# Side-chain replacements in a minibinder against a STAS domain-containing protein

The target is a STAS domain-containing protein from Hyphomicrobiales, and the sequence shown may be one domain of it.

Target sequence: MTTLSDPSQRILELAAALDFRAAAPLTESLLAMRGTALTIDASRVERIGGQCLQVLLSAQQTWSADETALSFTNLTPGFVEGLRLLGFSEADFTREEMPE

Starting minibinder, 93 residues: MKLTKKEILKLLKEDPELMKEFADVLEKMSPEVISAYFFGEGGENPAPVEFIKGLVDVDKKLFKKIKKKGIDVDKLDFTDEFGYLVVAIAEAN

Modelled complex:
Amino acid sequence: MTTLSDPSQRILELAAALDFRAAAPLTESLLAMRGTALTIDASRVERIGGQCLQVLLSAQQTWSADETALSFTNLTPGFVEGLRLLGFSEADFTREEMPE
Amino acid sequence: MKLTKKEILKLLKEDPELMKEFADVLEKMSPEVISAYFFGEGGENPAPVEFIKGLVDVDKKLFKKIKKKGIDVDKLDFTDEFGYLVVAIAEAN
């Protein structure tokens, strides 16, 4: 059953360098897609900083509050290393179950 | 009312223990912490982890105080649990 009524489920491809300069464009991209099911593709990510991580964490809570699907795919070693350096685990981020 | 840097700093000043935690985070902004937090570039030592954990903890405590005081925040803002302190830090630098 295709309960997702949008056949063009949106995909947001993250930039390779998610440093402080990327935080504002990332926020703007996410806000533009708010209200729709979204898959975030991390396949190009080489590094991620604290500001971009906070934006992504905020997006997870926002989509959860909107009762709208948000998922991450293709997490790279650089993404996972960035999480570890910032004190987060991959499990805290990917959440196989809906976040609370 | 929109939560602003001014309101965040006011809330910190009203809580000496939280203000101290915030000041301790700012004092730990070494080149390695700046590299990890702003540029996503990790060093070999754990200093960036300690700073980031401190920042997240202060941000969560601040958010709880905002909610406890009944200050109305824009629920459309992506920063409703993690972003308020980041805004304050960015404007201080």

The site considered on the target is largely helical. It presents hydrophobic side chains, including F20, L30, L31, L57, L86 and F88, among polar ones such as R34, Q54, S58 and Q61. Target G49 and G50, which lack side chains, lie where a loop enters a helix.

All structures and outcomes here are computed rather than measured, so each statement about binding is a prediction drawn from a modeled interface. Each trial modifies the best design so far, called the incumbent, and is compared with it. The first incumbent is the starting design, which cannot be placed reliably on the target.

## 1. G40N/E41I

The G40N/E41I variant is predicted to bind worse than the starting design. Both replacements fall in the loop after binder helix 3, where they remove a flexible glycine and exchange a negative charge for a branched hydrocarbon. Neither design has a dependable pose, so contacts cannot explain the difference. The starting design remains the incumbent.

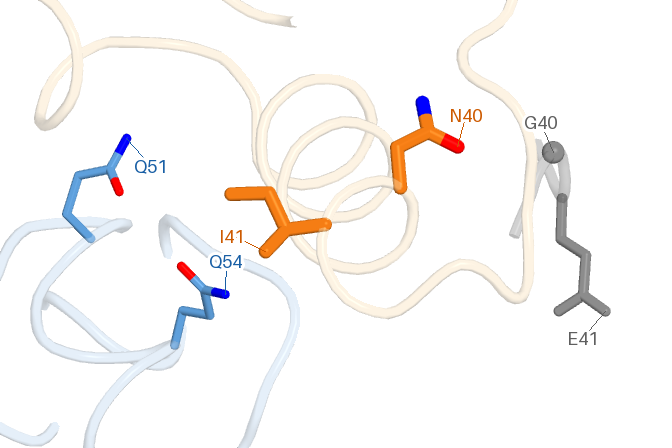
G40N/E41I near target Q51 and Q54, with old side chains in gray, new ones in orange and target residues in blue. Each close-up shows one of several predicted models, with close polar atoms joined by dashes; the text counts only contacts that most of the models share.

## 2. Y37H/F82H

Y37H/F82H is disfavored by the calculation. Aromatic residues in binder helices 3 and 5 each give way to the smaller, more polar histidine. The loss of hydrophobic surface may matter, but the binder's placement is uncertain both before and after. Neither replacement is kept.

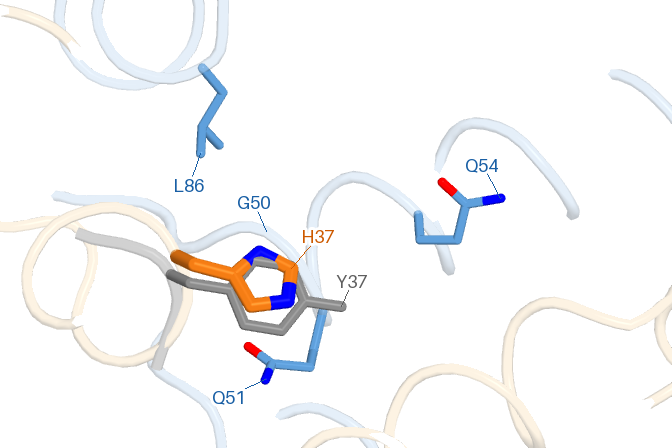
Y37H with target G50, Q51, Q54 and L86.

## 3. V56W/Y84A

With V56W/Y84A, predicted binding is improved, and the variant becomes the incumbent. The binder now takes up a defined position. Its W56, in helix 4, lies against target L53, Q54, L57, F88 and M98 and hydrogen-bonds to Q54. An indole suits such a patch, offering a broad nonpolar face together with a hydrogen-bond donor.

Binder A84, in helix 5, makes no persistent contact with the target. Removing the tyrosine could still affect how the binder folds or docks, so the gain belongs to the pair.

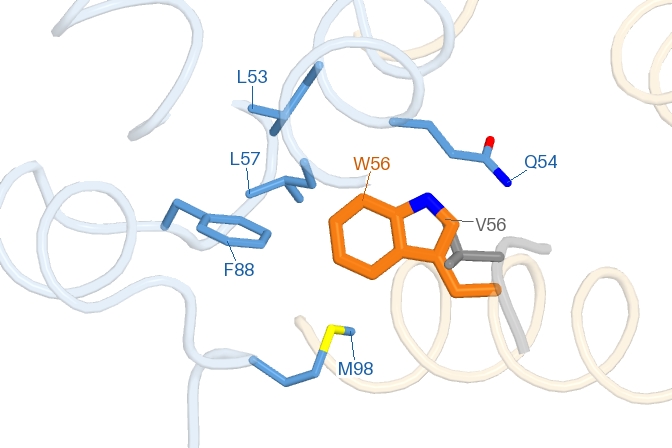
V56W with target L53, Q54, L57, F88 and M98.

## 4. W56V/K60N

The predicted effect of W56V/K60N is strongly negative. Returning binder position 56 to valine removes the ring that covered the patch around target L57 and F88, and the complex loses its defined arrangement. Binder K60, a turn further along helix 4, had no lasting partner on the target. The lost tryptophan contacts are a plausible cause in this background, although the trial does not separate the replacements. The incumbent stands.

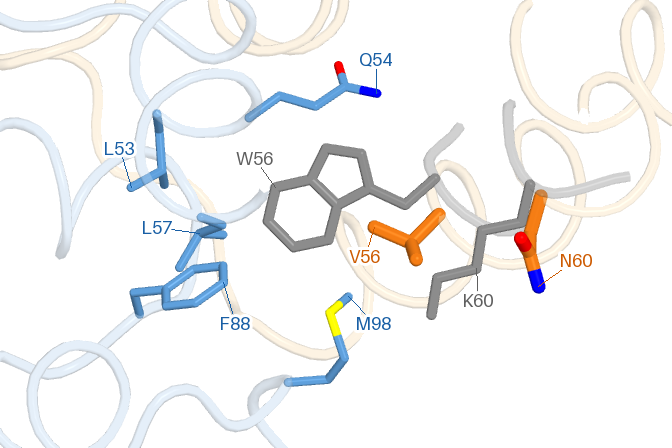
W56V/K60N with target L53, Q54, L57, F88 and M98.

## 5. A36S/F39Q

A36S/F39Q is predicted to bind much more weakly and is set aside. In helix 3 of the incumbent, A36 grazes target I48, G49, G50, L85 and L86, while F39 rests on target F20 and hydrogen-bonds through its backbone to target R47. The variant has no reliable pose. Both replacements bring polar groups to largely nonpolar surroundings, where shedding water may cost more than new interactions repay.

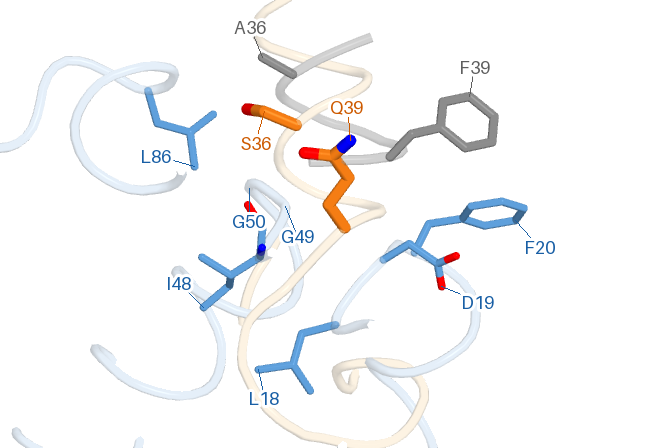
A36S/F39Q with target residues including F20, I48, G49, G50 and L86.

## 6. F38M/W56V

F38M/W56V is strongly favored by the calculation and is carried forward. In binder helix 3, M38 preserves what phenylalanine provided: packing against target F20 and a main-chain hydrogen bond with it. Binder V56 gives up the tryptophan's contacts. The pose shifts, bringing binder A47 against target L86 and breaking a hydrogen bond from binder K53 to the backbone of target P99.

The tryptophan is therefore dispensable in this background. The contacts alone do not account for so large a gain, but flexible methionine may let helix 3 settle against the target in a way that a rigid ring prevents. The incumbent now differs from the start by F38M/Y84A.

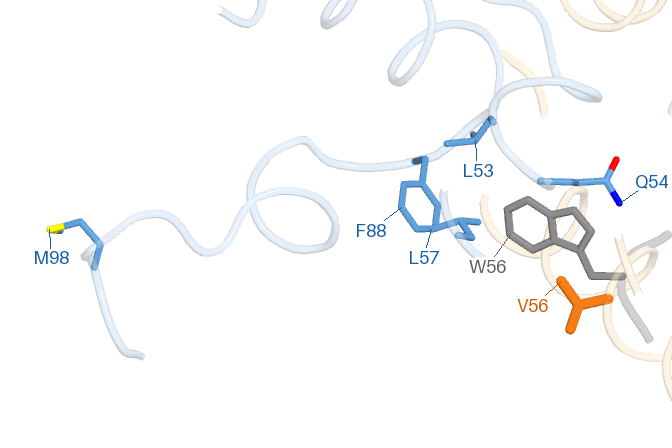
W56V with target L53, Q54, L57, F88 and M98.

## 7. Y37S/D77N

Predicted binding is sharply reduced by Y37S/D77N, and the pair is dropped. Binder Y37, in helix 3, had packed against target G50, Q51 and L86, with a hydrogen bond to Q54 and a main-chain one to G50. Binder D77, in helix 5, had formed a salt bridge with target R34. Serine lacks the reach of tyrosine and asparagine lacks the charge of aspartate, so either could explain why the variant cannot be placed with confidence.

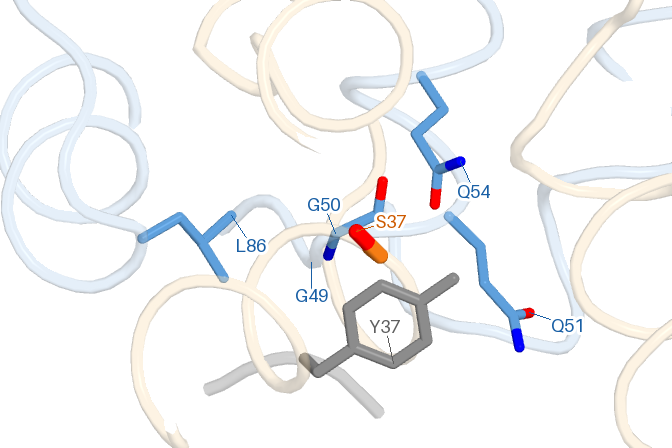
Y37S with target G49, G50, Q51, Q54 and L86.

## 8. M38Q/V86I

The M38Q/V86I variant is predicted to bind far worse than the incumbent, which is retained. No clear docking arrangement emerges. Glutamine is about as long as methionine, but its amide is probably a poorer partner for the ring of target F20. Binder V86, in helix 5, had no regular target contact, so any effect of isoleucine there may act through the binder's own packing.

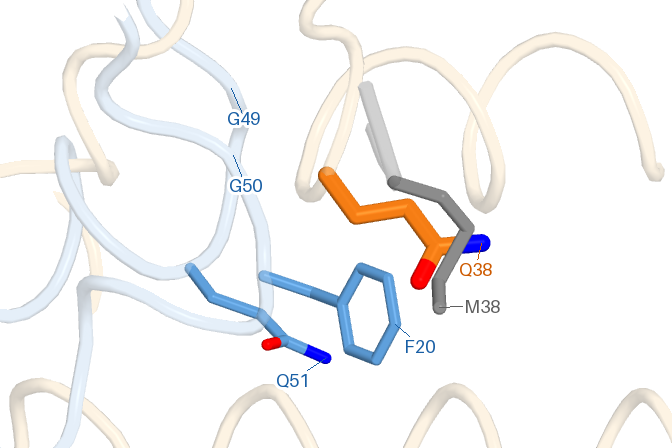
M38Q with target F20, G49, G50 and Q51.

## 9. M38W/V86M

For M38W/V86M, the predicted effect is large and negative. The pose becomes uncertain even though binder position 38 stays hydrophobic. A bulky indole may fit poorly beside target F20, where the two backbones must approach closely enough to hydrogen-bond. The longer side chain at binder position 86 could also contribute, and neither replacement is adopted.

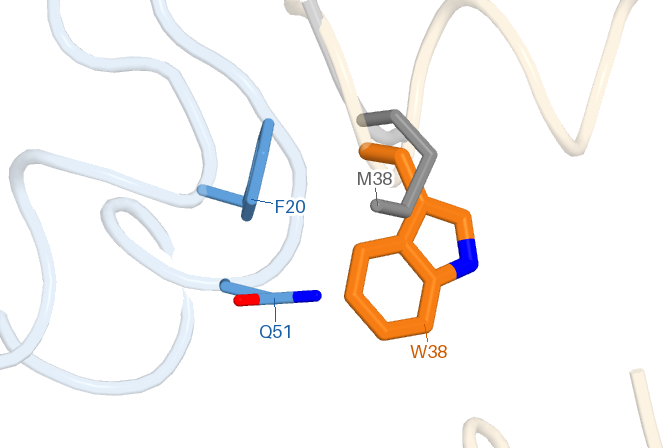
M38W with target F20 and Q51.

## 10. Y37R/L55F

Y37R/L55F is heavily disfavored by the calculation, leaving the incumbent in place. Arginine puts a flexible, charged chain where the ring of binder Y37 lay over target G50, Q51 and L86. In binder helix 4, phenylalanine enlarges L55, which leaned on target Q54. Both original residues touched Q54, so disturbed packing around it may underlie the loss of a defined pose.

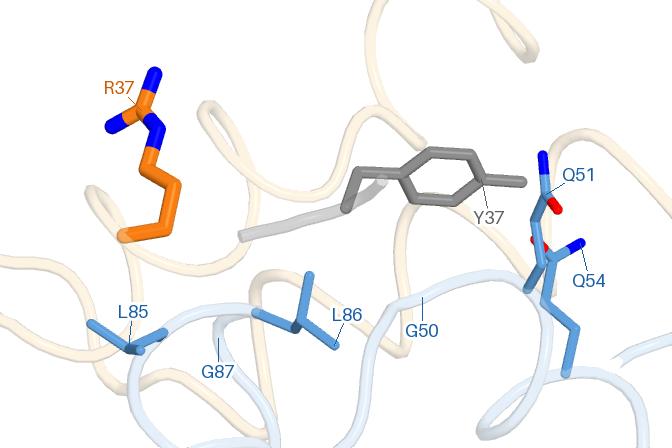
Y37R with target G50, Q51, Q54, L85, L86 and G87.

## 11. E41R/E44Q

With E41R/E44Q, the design is predicted to bind much more weakly and is not retained. These binder loop glutamates made only glancing contacts, E41 with target R47 and L85, and E44 with target R84. Such light contacts do not readily explain why the variant lacks a dependable pose. One possibility is electrostatic, since the replacements remove negative charge and add positive charge near target arginines.

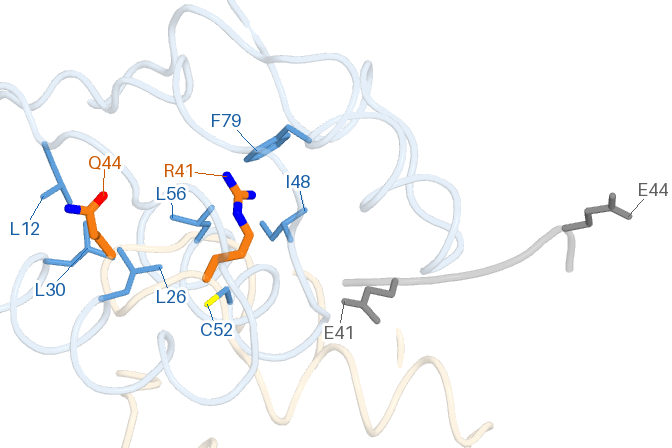
E41R/E44Q, drawn with target residues including L26, L30, I48, C52 and L56.

## 12. Y37M/V87F

Y37M/V87F greatly reduces predicted binding, and the incumbent is unchanged. The variant finds no trustworthy placement. Methionine at binder position 37 keeps hydrophobic character but has neither the flat ring that lay over target G50 nor a hydroxyl to offer target Q54. Binder V87, in helix 5, had no consistent target contact, although a phenylalanine there might crowd its neighbors.

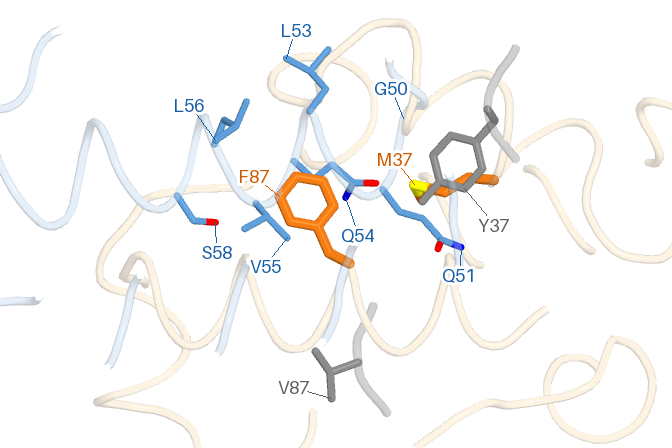
Y37M/V87F with target residues including G50, Q51, Q54, V55 and S58.

## 13. E44L/P48T

The calculation strongly disfavors E44L/P48T, and both replacements are discarded. In the incumbent's loop, E44 only brushes target R84, and P48 does the same with target L86 and G87. These contacts say little about why the pose becomes unreliable. Proline may help shape the loop, and leucine may be poorly suited to a position near a charged residue.

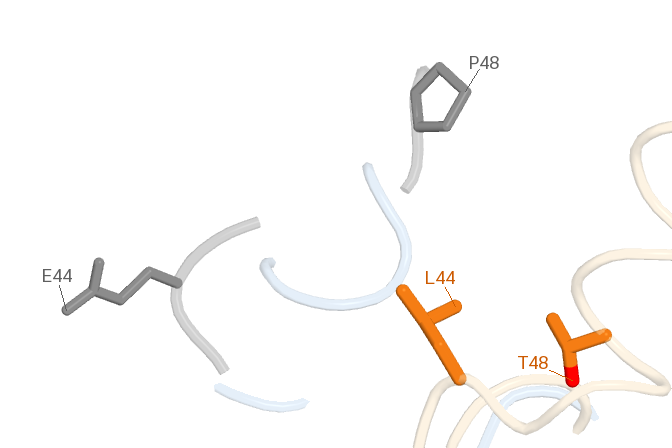
E44L/P48T, with no target residue close enough to be drawn.

## 14. K60N

The K60N variant is predicted to bind much more tightly and becomes the incumbent. Where lysine had no stable partner, N60 in binder helix 4 hydrogen-bonds to target Q61. A short amide can both donate and accept hydrogen bonds, which makes it a natural match for glutamine.

The pose also shifts. Main-chain hydrogen bonds form between binder A36 and target G50 and between binder Y37 and target Q51, and Y37 gains packing against target Q54 while leaving L86. Binder A47 loses its main-chain bond to target L85 and its contact with L86. The gain may reflect this reseating as well as the bond to Q61.

This design differs from the trial 4 variant only in having methionine rather than phenylalanine at binder position 38. That comparison isolates a large predicted advantage for M38 in this background.

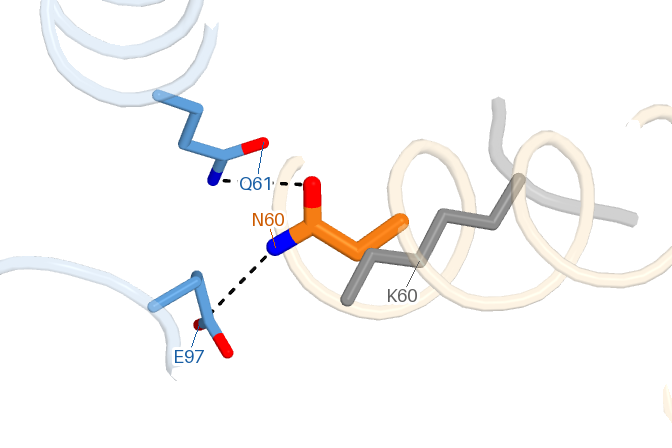
K60N with target Q61 and E97.

## 15. I52M/K64A

I52M/K64A has a strongly negative predicted effect and is not carried forward. In binder helix 4, I52 had nestled against target G50, L86 and F88, whereas K64 made no sustained target contact. The variant's position on the target is unresolved. Branched isoleucine may fill this hydrophobic spot better than methionine, though an indirect effect of losing the lysine cannot be excluded.

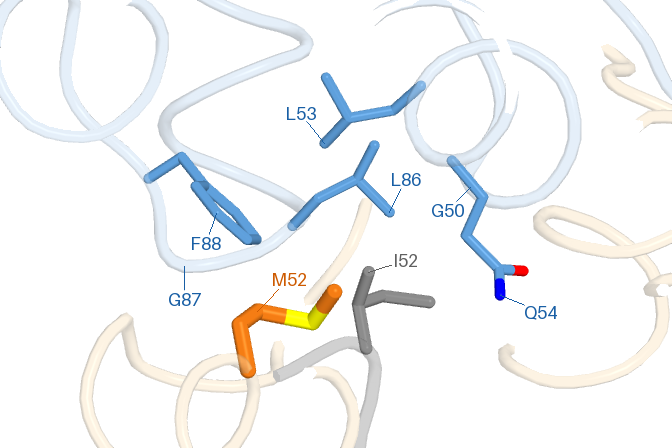
I52M with target G50, L53, Q54, L86, G87 and F88.

## 16. M38Y

With M38Y, the design is predicted to bind far worse, so methionine stays. This single replacement in binder helix 3, at the contact with target F20, is enough to leave the pose undefined. Together with the phenylalanine, tryptophan and glutamine variants, it suggests that the position needs a side chain that is both nonpolar and pliable.

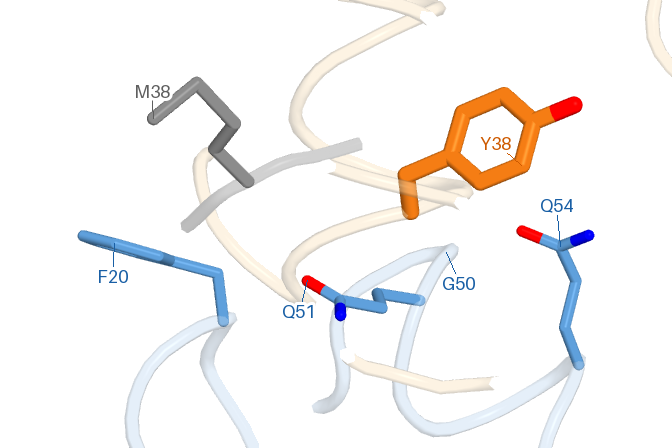
M38Y with target F20, G50, Q51 and Q54.

## 17. E44Q/K75S

Predicted binding is much reduced by E44Q/K75S, and the incumbent holds. Binder position 44 loses its faint contact with target R84, and S75 in binder helix 5 does not maintain the lysine's hydrogen bond to target S58. The binder shifts, and the hydrogen bonds from its A36, Y37 and N60 to target G50, Q51 and Q61, respectively, disappear. These are the bonds gained in trial 14, which suggests that one or both replaced residues help to hold that arrangement.

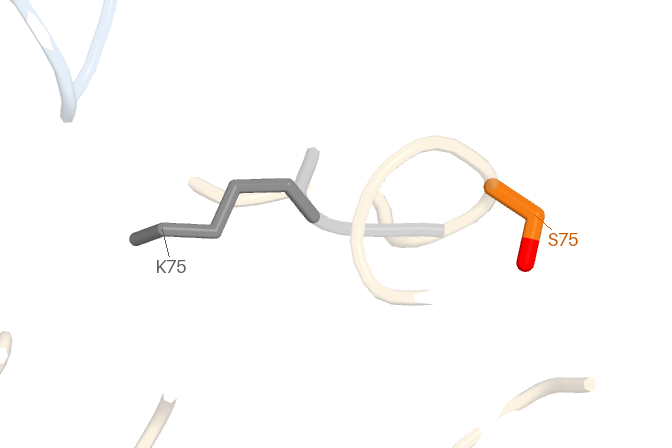
K75S, with no target residue near enough to be shown.

## The resulting design and what the predictions favor

The best design overall is that of trial 14. It carries F38M/K60N/Y84A relative to the start, is predicted to bind far better, and has a confidently modeled interface.

Final sequence: MKLTKKEILKLLKEDPELMKEFADVLEKMSPEVISAYMFGEGGENPAPVEFIKGLVDVDNKLFKKIKKKGIDVDKLDFTDEFGALVVAIAEAN

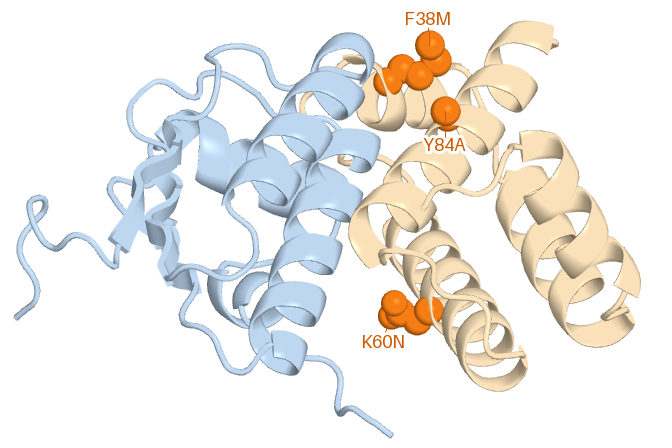
The whole final complex, with the target in pale blue, the binder in pale orange and side chains that differ from the start as orange spheres.

The predictions favor a binder whose helix 3 comes close enough for main-chain hydrogen bonding with target F20, G50 and Q51. That segment carries a small A36, a Y37 that packs on target G50 and Q51 and hydrogen-bonds to Q54, and hydrophobic M38 and F39 against target F20. In binder helix 4, the favored design has a branched I52 against target L86 and F88, K53 alongside target F88, and a short amide, N60, facing target Q61. The evidence is most direct for binder M38 and N60, which single-residue comparisons isolate.

Binder helix 5 and the loop before it extend the modeled interface, although most of these contacts are untested by replacement. Binder D74 pairs with target R34, and binder L76 fills the patch at target L30, L31 and A59. Binder K75 and T79 hydrogen-bond to target S58, while binder D80 and V87 touch target T27 and F20, respectively.

The predictions argue most clearly against an aromatic ring at binder position 38. With less certainty, because the replacements came in pairs, they also disfavor replacing binder Y37 or I52, making positions 36, 38 or 39 polar, removing the loop's E41, E44 or P48, and giving up K75 or D77. A large side chain at binder position 56 is not required once M38 is present, suggesting that close seating of helix 3 matters more than added bulk on helix 4.